# Mutating a minibinder against Membrane-associated initiation of head vertex

The target was Membrane-associated initiation of head vertex.

Target sequence: MKLKHTSKTSDYTLKILYKSDDITDAVRQLHELGHGISRGLAPEQHYWRVLGSILGKQYILGVYDSQGDLVGAVSYYPEAVEDCHYVEPVLYTDFFVLKPDNGAAVSVIMQGLHAIAKCMRAGRIAISRSTSSNTYKTTYHLVRSE

Starting binder: MSRLERILRRIIRGADEESKALIKEVLEEVREPLKKGSEEALEELEKTAFFKDPESAYKSVLKTMIASNPDIEEALEAVERALKELE

Computed backbone of the complex, before any changes:
């Protein structure tokens, strides 16, 4: 399989964060971008709940700008898992956050998730987004074999 | 068989020839750090995990999957068996 990409998003770089200290540092920097605070969690409560969801269970795909600053993150389960609706296993993501004015990084993030999914032999990437305070929408992105 | 070994076999058996060459390159690159087993050797390996393009992304994901295995002897065995399958 050959991974080919010609995007103009070369100003962003990605790194997989799996060590506890690296995960903790990323969560500390980014946890306030999550929706839990707007739904009644105190910031400290939100921080601990996000960290508890990730440590020992998930990795973080970290997104860095051209200055080397962490500007976003996607947490994901490092093994694709069976989903009763699909033949192939699914790569599940959980938190997906970007600092303001970094929307151009989304394409680089999706390329990184596709590379992860291909390594895990996942057929789809599940991404959940809050659409209102009581509603989440999960989209299953088909992984291209090429 | 270890979890890492199962994953590597699945990846190799589903890979085309270009991907197999990349997999082999990564497995050969990680073998010596795993043999040394030192924290410094493994950390040096992971410092090359930043990526911007599809080929380096694929290599970085493979390196991270291997380097993150907590059992170094298990990881080395999985890598060596995977290299043998690629021969």
């Amino acid at each position: 399989m050959k991974l080919k990409h010609t995007s103009k998003t070369s100003d962003y770089t990605l790194k997989i964060l799996y060590k506890s200290d690296d995960i903790t540092d990323a969560v500390r920097q980014l946890h306030e971008l999550g929706h839990g605070i707007s739904r009644g969690l105190a910031p400290e409560q939100h921080y601990w709940r996000v960290l508890g969801s990730i440590l020992g269970k998930q990795y973080i795909l970290g997104v860095y700008d051209s200055q080397g600053d962490l500007v976003g993150a996607v947490s994901y389960y490092p093994e694709a898992v069976e989903d009763c609706h699909y033949v192939e296993p699914v790569l599940y993501t959980d938190f997906f956050v970007l600092k303001p004015d970094n929307g151009a990084a989304v394409s680089v993030i999706m390329q990184g998730l596709h590379a992860i999914a291909k390594c895990m032999r996942a057929g789809r990437i599940a991404i959940s987004r809050s659409t209102s305070s009581n509603t989440y929408k999960t989209t299953y992105h088909l992984v291209r074999s090429e | 068989m270890s979890r890492l070994e199962r994953i590597l076999r699945r990846i190799i058996r589903g890979a085309d020839e270009e991907s197999k060459a990349l997999i082999k390159e990564v497995l050969e690159e990680v073998r010596e750090p795993l043999k040394k087993g030192s924290e410094e050797a493994l950390e040096e390996l992971e410092k090359t995990a930043f990526f911007k393009d599809p080929e380096s992304a694929y290599k970085s994901v493979l390196k991270t999957m291997i380097a993150s295995n907590p059992d170094i002897e298990e990881a080395l065995e999985a890598v060596e068996r995977a290299l043998k399958e690629l021969e």

All structures and outcomes below were computed predictions, and none was confirmed by experiment.

## 1. F50A/F51D

In a binder loop, F50 lay against target K15 and Y64, while F51 touched target L14 and shared a backbone hydrogen bond with it. F50A/F51D was flagged for a predicted loss of affinity relative to the start. The mutant could not be placed reliably on the target. Removing both rings and adding a charge probably spoiled a nonpolar contact.

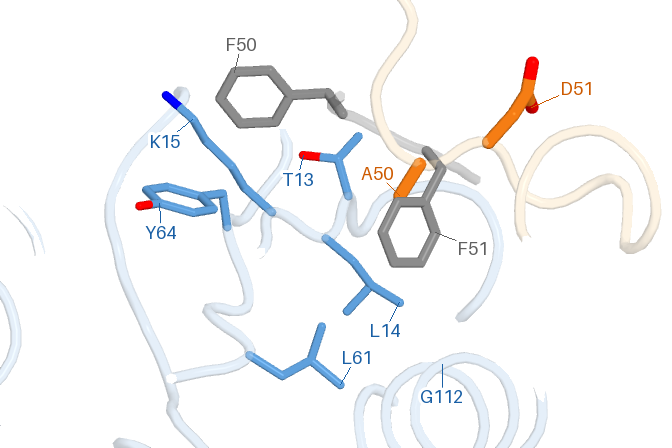
F50A/F51D with target T13, L14, K15, L61, Y64 and G112; old side chains are gray, new ones orange and target residues blue. Here and below, any dashes link polar atoms that lie close in one sampled model; the discussion ignores those that don't recur across predictions.

## 2. E43K

E43, on binder helix 3, formed a salt bridge with target K19. Versus the running best, still the start, E43K was predicted to bind about equally well. The lysine found no lasting partner, and binder S68 stopped packing against target Y59. Tolerance of a charge reversal suggested that the bridge contributed little.

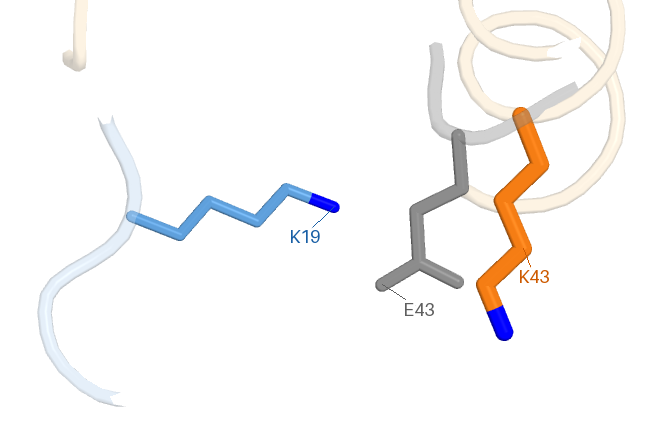
E43K with target K19.

## 3. E46L/F51V

E46, on binder helix 3, touched and hydrogen-bonded to target Y18 and paired with target K19, but sat near the target's like-charged D22. Binder F51 held target L14. With E46L/F51V introduced, modelled binding became neither tighter nor weaker. Leucine still touched Y18, valine gave up L14 and only grazed target Q111, and binder F50 reached target I16. That added contact, or relief of charge repulsion, may have offset the losses.

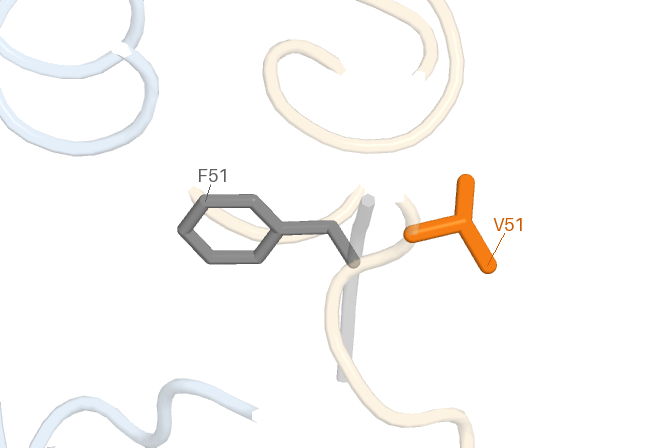
F51V, with the old binder laid onto the new pose and no target residue near enough to draw.

## 4. R10Y

R10, on binder helix 1, rested against target R121. The computed interface for R10Y was about as good as that of the running best. Tyrosine kept the contact and added a backbone hydrogen bond to R121, while binder V61 and S68 lost their packing against target A115 and Y59, respectively. These changes may have cancelled out.

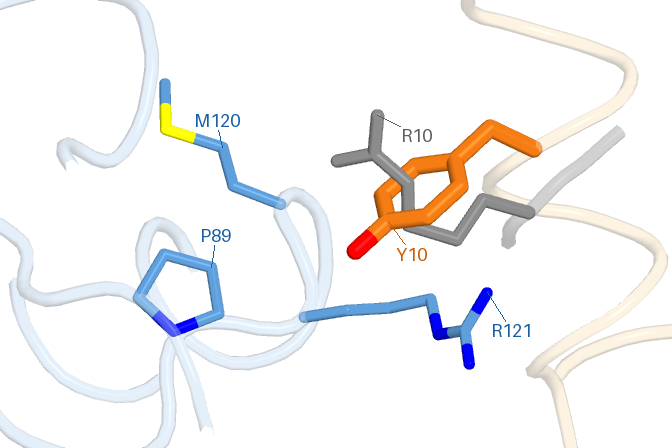
R10Y with target P89, M120 and R121.

## 5. S19E/E46M

S19, on binder helix 2, touched target M1 and hydrogen-bonded to its backbone; binder E46 engaged target Y18 and K19, close to D22. The affinity of S19E/E46M was estimated to be far higher than that of the running best, and both mutations were carried forward.

E19 formed a salt bridge with target R121, whereas M46 only brushed target K15 and Y18. Binder F51 gained target I16, binder T64 replaced S68 in packing against target Y59, and binder V61 left target A115. The new charge pair, reduced repulsion or shifted packing could each have helped, so neither mutation could be credited alone.

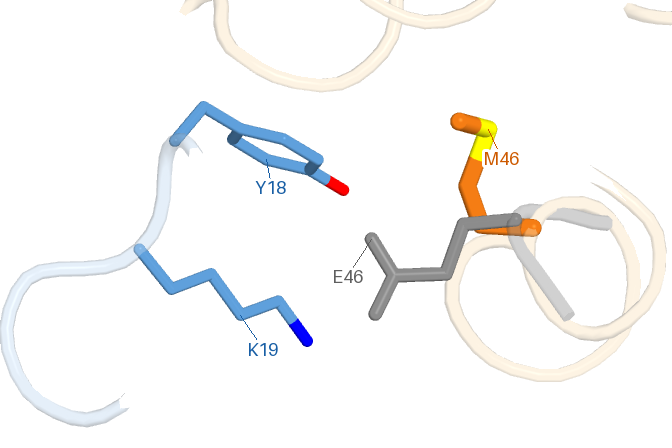
E46M with target Y18 and K19.

## 6. F50K/F51E

In the binder loop, F50 contacted target K15 and Y64, and F51 now covered target L14, I16 and L61. The prediction flagged F50K/F51E for a large loss of affinity. No dependable binding position emerged. Charged side chains are costly to strip of water and probably suited this largely nonpolar strand surface poorly.

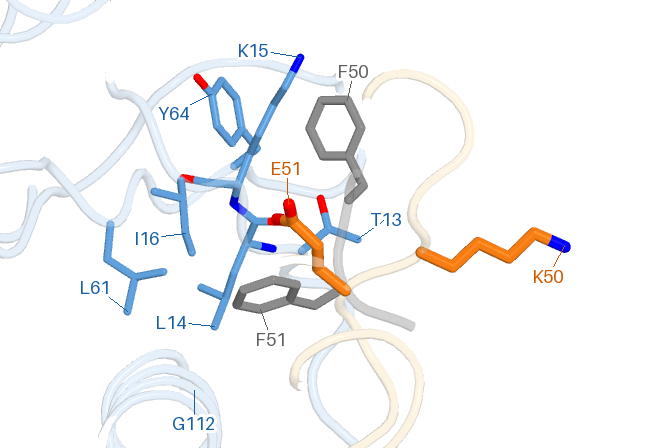
F50K/F51E laid onto the earlier design's pose, with target L14, K15, I16, L61 and Y64.

## 7. Y58R

Y58, on binder helix 4, leaned on target C119. Against the running best, Y58R was expected to be the weaker binder. Arginine only skimmed target A115. Binder R10 lost a hydrogen bond to the backbone of target M120, although the backbone of binder I11 gained one to target R121. A ring probably covered this helical patch better than a flexible, charged chain.

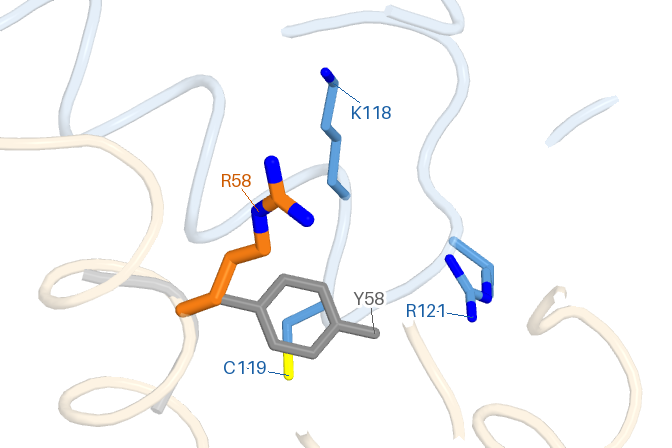
Y58R with target K118, C119 and R121.

## 8. M65F

M65, on binder helix 4, scarcely reached target M120. Once M65F was introduced, predicted binding became tighter, and the mutation was kept. Phenylalanine settled against target P78, E79 and M120. Binder V61 also reached M120, and hydrogen bonding to target R121 shifted from binder G14 to I11 and Y58. The broad, rigid ring likely filled space that methionine had left open.

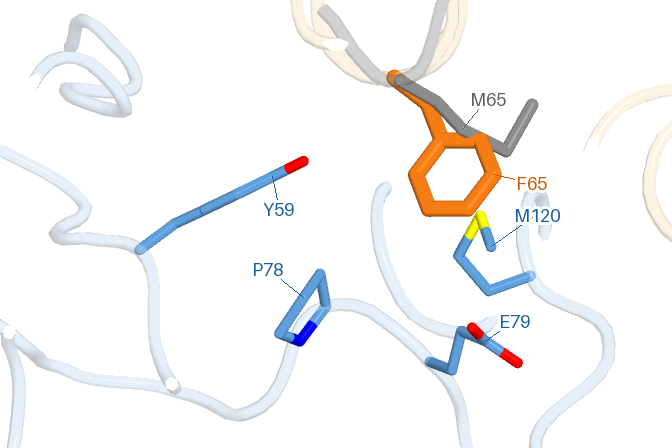
M65F with target Y59, P78, E79 and M120.

## 9. I11V/K52F

I11, on binder helix 1, touched target M120 and made a backbone hydrogen bond to target R121; K52, in the binder loop, lay on target T13. The modelled interface for I11V/K52F was far worse than that of the running best. The mutant's placement was too uncertain to assign contacts. Shortening I11 may have loosened packing, or a ring may have fitted poorly beside polar T13, but the effects could not be separated.

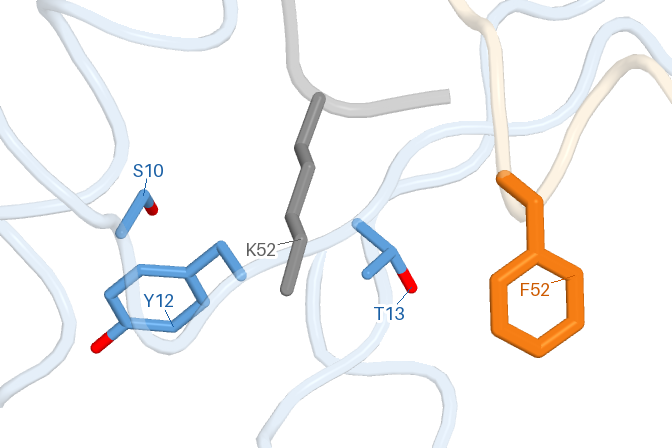
K52F laid onto the earlier design's pose, with target S10, Y12 and T13.

## 10. R10N/K52R

Binder R10 now only grazed target P89, M120 and R121, while binder K52 touched target T13. The affinity of R10N/K52R was estimated to be close to that of the running best. N10 brushed R121, and R52 kept T13 while hydrogen-bonding to the backbone of target S10. Hydrogen bonding to R121 moved from binder I11 and Y58 back to G14. Arginine plausibly stood in for lysine, and position 10 had little contact to lose.

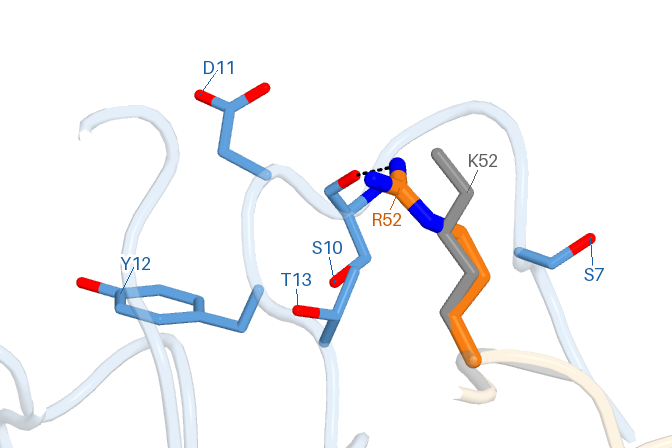
K52R with target S7, S10, D11, Y12 and T13.

## 11. F51S/K52L

Binder F51 shared a backbone hydrogen bond with target L14 and covered target L14, I16 and L61; its loop neighbor K52 touched target T13. F51S/K52L drew a flag for a large predicted drop in affinity. No reliable complex was obtained. Small, polar serine probably left the nonpolar patch uncovered, though replacing the lysine may also have mattered.

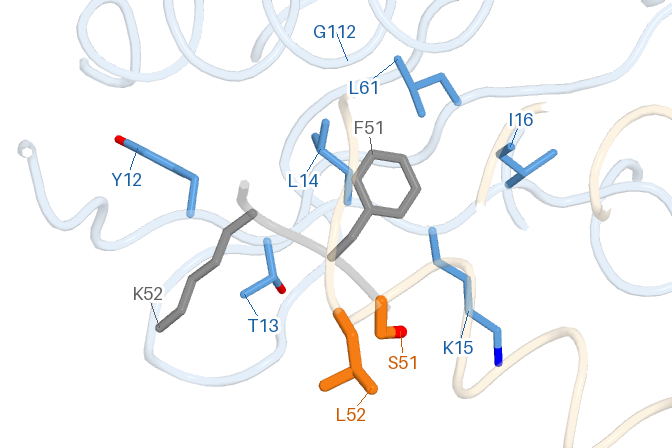
F51S/K52L laid onto the earlier design's pose, with target T13, L14, I16 and L61.

## 12. T64A

T64, on binder helix 4, nestled among target I16, Y18 and Y59. Versus the running best, T64A was predicted to be much the weaker binder. Its position on the target became uncertain. Alanine generally favors helices, so the likelier cause was the loss of threonine's branched side chain from a snug site.

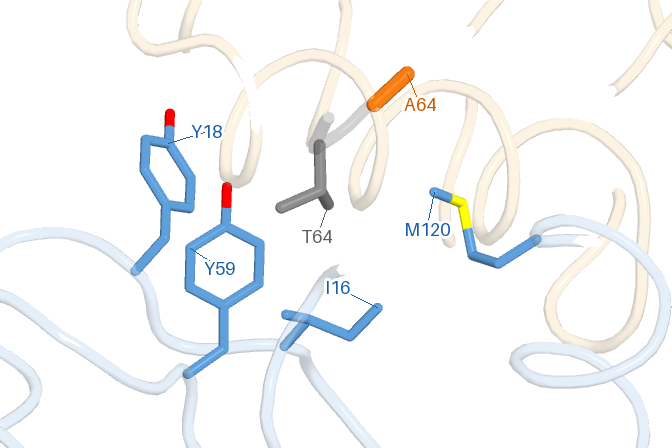
T64A laid onto the earlier design's pose, with target I16, Y18, Y59 and M120.

## 13. A15L

A15, in the loop after binder helix 1, made only glancing contact with target R121. With A15L in place, modelled binding became far weaker. Leucine merely brushed target M1, and R121 lost its salt bridge with binder E19 and its hydrogen bonds with binder I11 and Y58. The extra bulk probably disturbed the arrangement around that arginine.

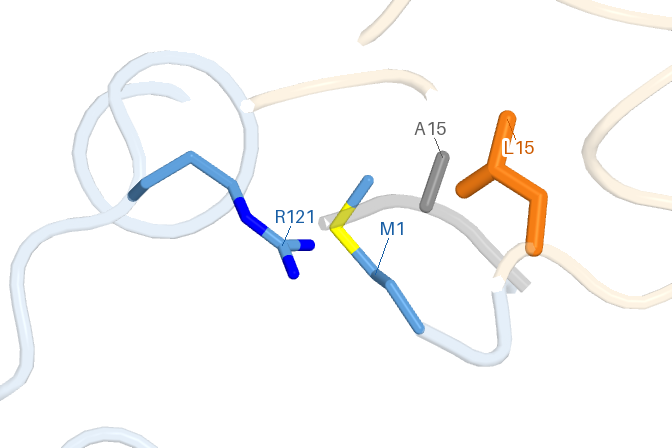
A15L with target M1 and R121.

## 14. V61H

V61, on binder helix 4, sat against target I16, I116, C119 and M120. The computed interface for V61H was far better than that of the running best, and the mutation was carried forward.

Histidine kept target I116 and M120, reached target Y59, Y76 and P78, and hydrogen-bonded to Y76 and the backbone of P78. Peripheral contacts shifted too: the backbone of binder M46 bonded to target Y18, for example, while binder E43 lost its bridge to target K19. The ring likely suited this pocket because it both filled space and satisfied polar groups that valine could not.

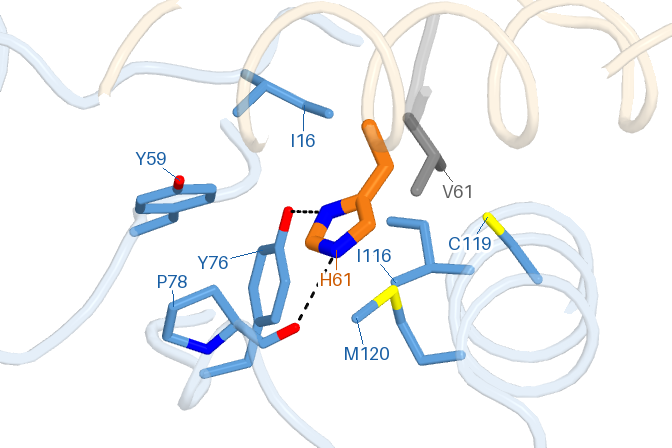
V61H with target I16, Y59, Y76, P78, I116, C119 and M120.

## 15. E19S/Y58F

Binder E19 touched target K118 and paired with target R121; binder Y58 lay on target A115 and C119. The estimated affinity of E19S/Y58F was near that of the running best. Serine lost the salt bridge, phenylalanine rested on target K118 and C119, and binder D16 formed a bridge to K118. The retained ring apparently sufficed at position 58, and the new charge pair may have compensated for the old one.

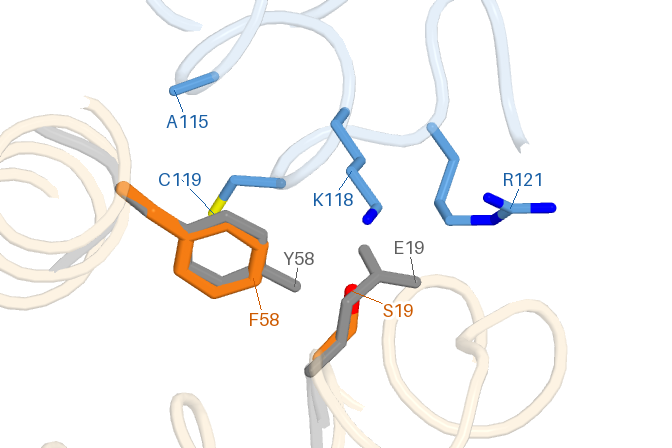
E19S/Y58F with target A115, K118, C119 and R121.

## 16. Y58E/A67T

On binder helix 4, Y58 covered target A115 and C119, and A67 just reached target Y18. Y58E/A67T was flagged for a predicted affinity loss. Glutamate kept only C119, and threonine had no stable partner. Binder T48 lost contacts with target K15 and I16, although binder E19 and E43 gained salt bridges. Loss of the ring was a plausible cause, as with Y58R, but A67T could have contributed.

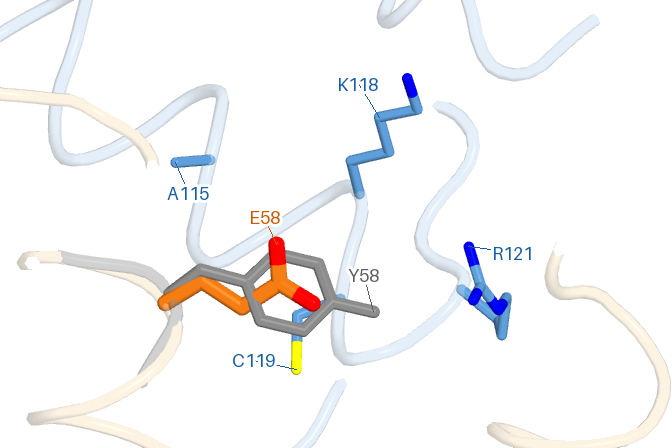
Y58E with target A115, K118, C119 and R121.

## 17. S60D

S60, on binder helix 4, lightly touched target I16. Compared with the running best, S60D was expected to be an equally good binder. Aspartate made the same faint contact, suggesting that its charge stayed outside the packed interface.

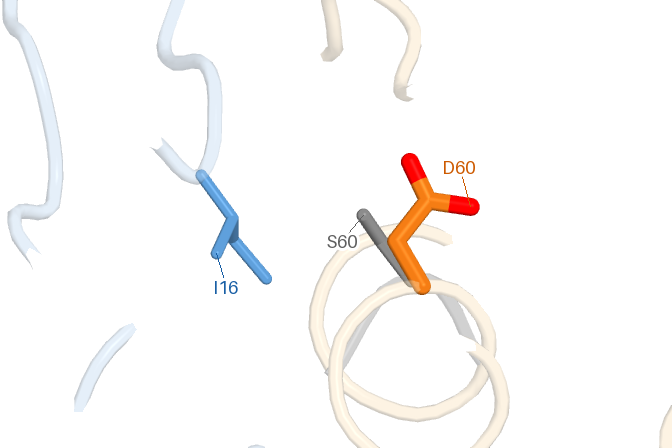
S60D with target I16.

## 18. M46E

M46, on binder helix 3, hydrogen-bonded through its backbone to target Y18. Once M46E restored the starting residue, predicted binding was neither tighter nor weaker. Glutamate kept that bond and regained the salt bridge with target K19. Methionine thus seemed dispensable in this background, perhaps because a backbone contact depends little on the side chain.

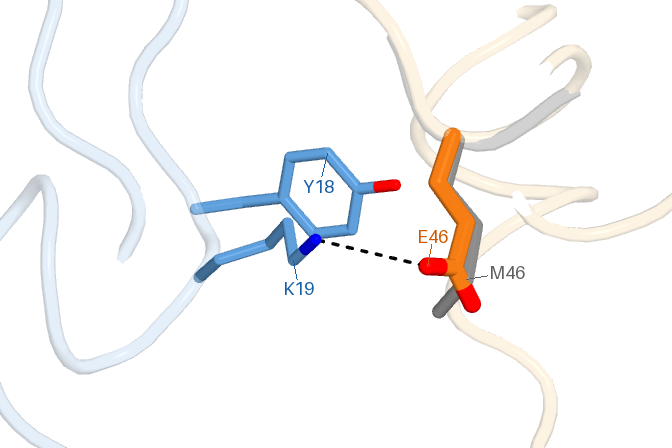
M46E with target Y18 and K19.

## 19. D16E

D16, in the loop after binder helix 1, hardly touched target K118. The modelled interface for D16E was about equal to that of the running best. The longer glutamate formed a salt bridge with K118, but competition from water may have left it little net value.

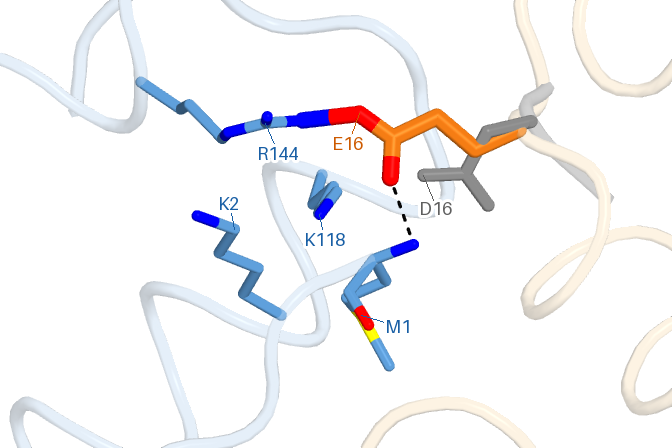
D16E with target M1, K2, K118 and R144.

## The overall best and what the target favored

The best design carried S19E/E46M/V61H/M65F and was predicted to bind far better than the start.

Final binder: MSRLERILRRIIRGADEEEKALIKEVLEEVREPLKKGSEEALEELMKTAFFKDPESAYKSHLKTFIASNPDIEEALEAVERALKELE

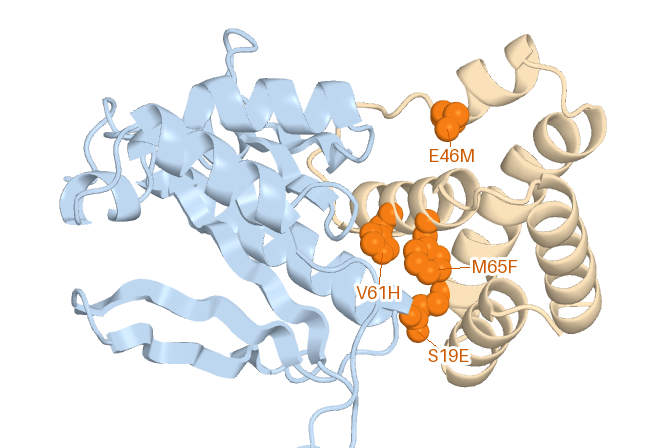
The final complex, with the target pale blue, the binder pale orange and side chains that differ from the start as orange spheres.

The predictions favored close packing along binder helix 4. They preferred histidine at 61, hydrogen-bonded to target Y76 and P78, and phenylalanine at 65, against target P78, E79 and M120. They also favored threonine over alanine at 64, beside target Y18 and Y59, and an aromatic ring over either charge at 58, on target C119.

In the binder loop facing the target's strands, they favored phenylalanine at 50, a nonpolar residue at 51, and lysine or arginine at 52, although all of that evidence came from paired mutations. Near target R121, they favored a small residue at binder position 15.

Salt bridges at the rim, from binder positions 16, 43 and 46, made little predicted difference, and even E19 could be given up alongside Y58F. The changes to avoid, by these predictions, were charged or small polar residues in place of the rings at 50 and 51, charge at 58, trimming at 64 and bulk at 15.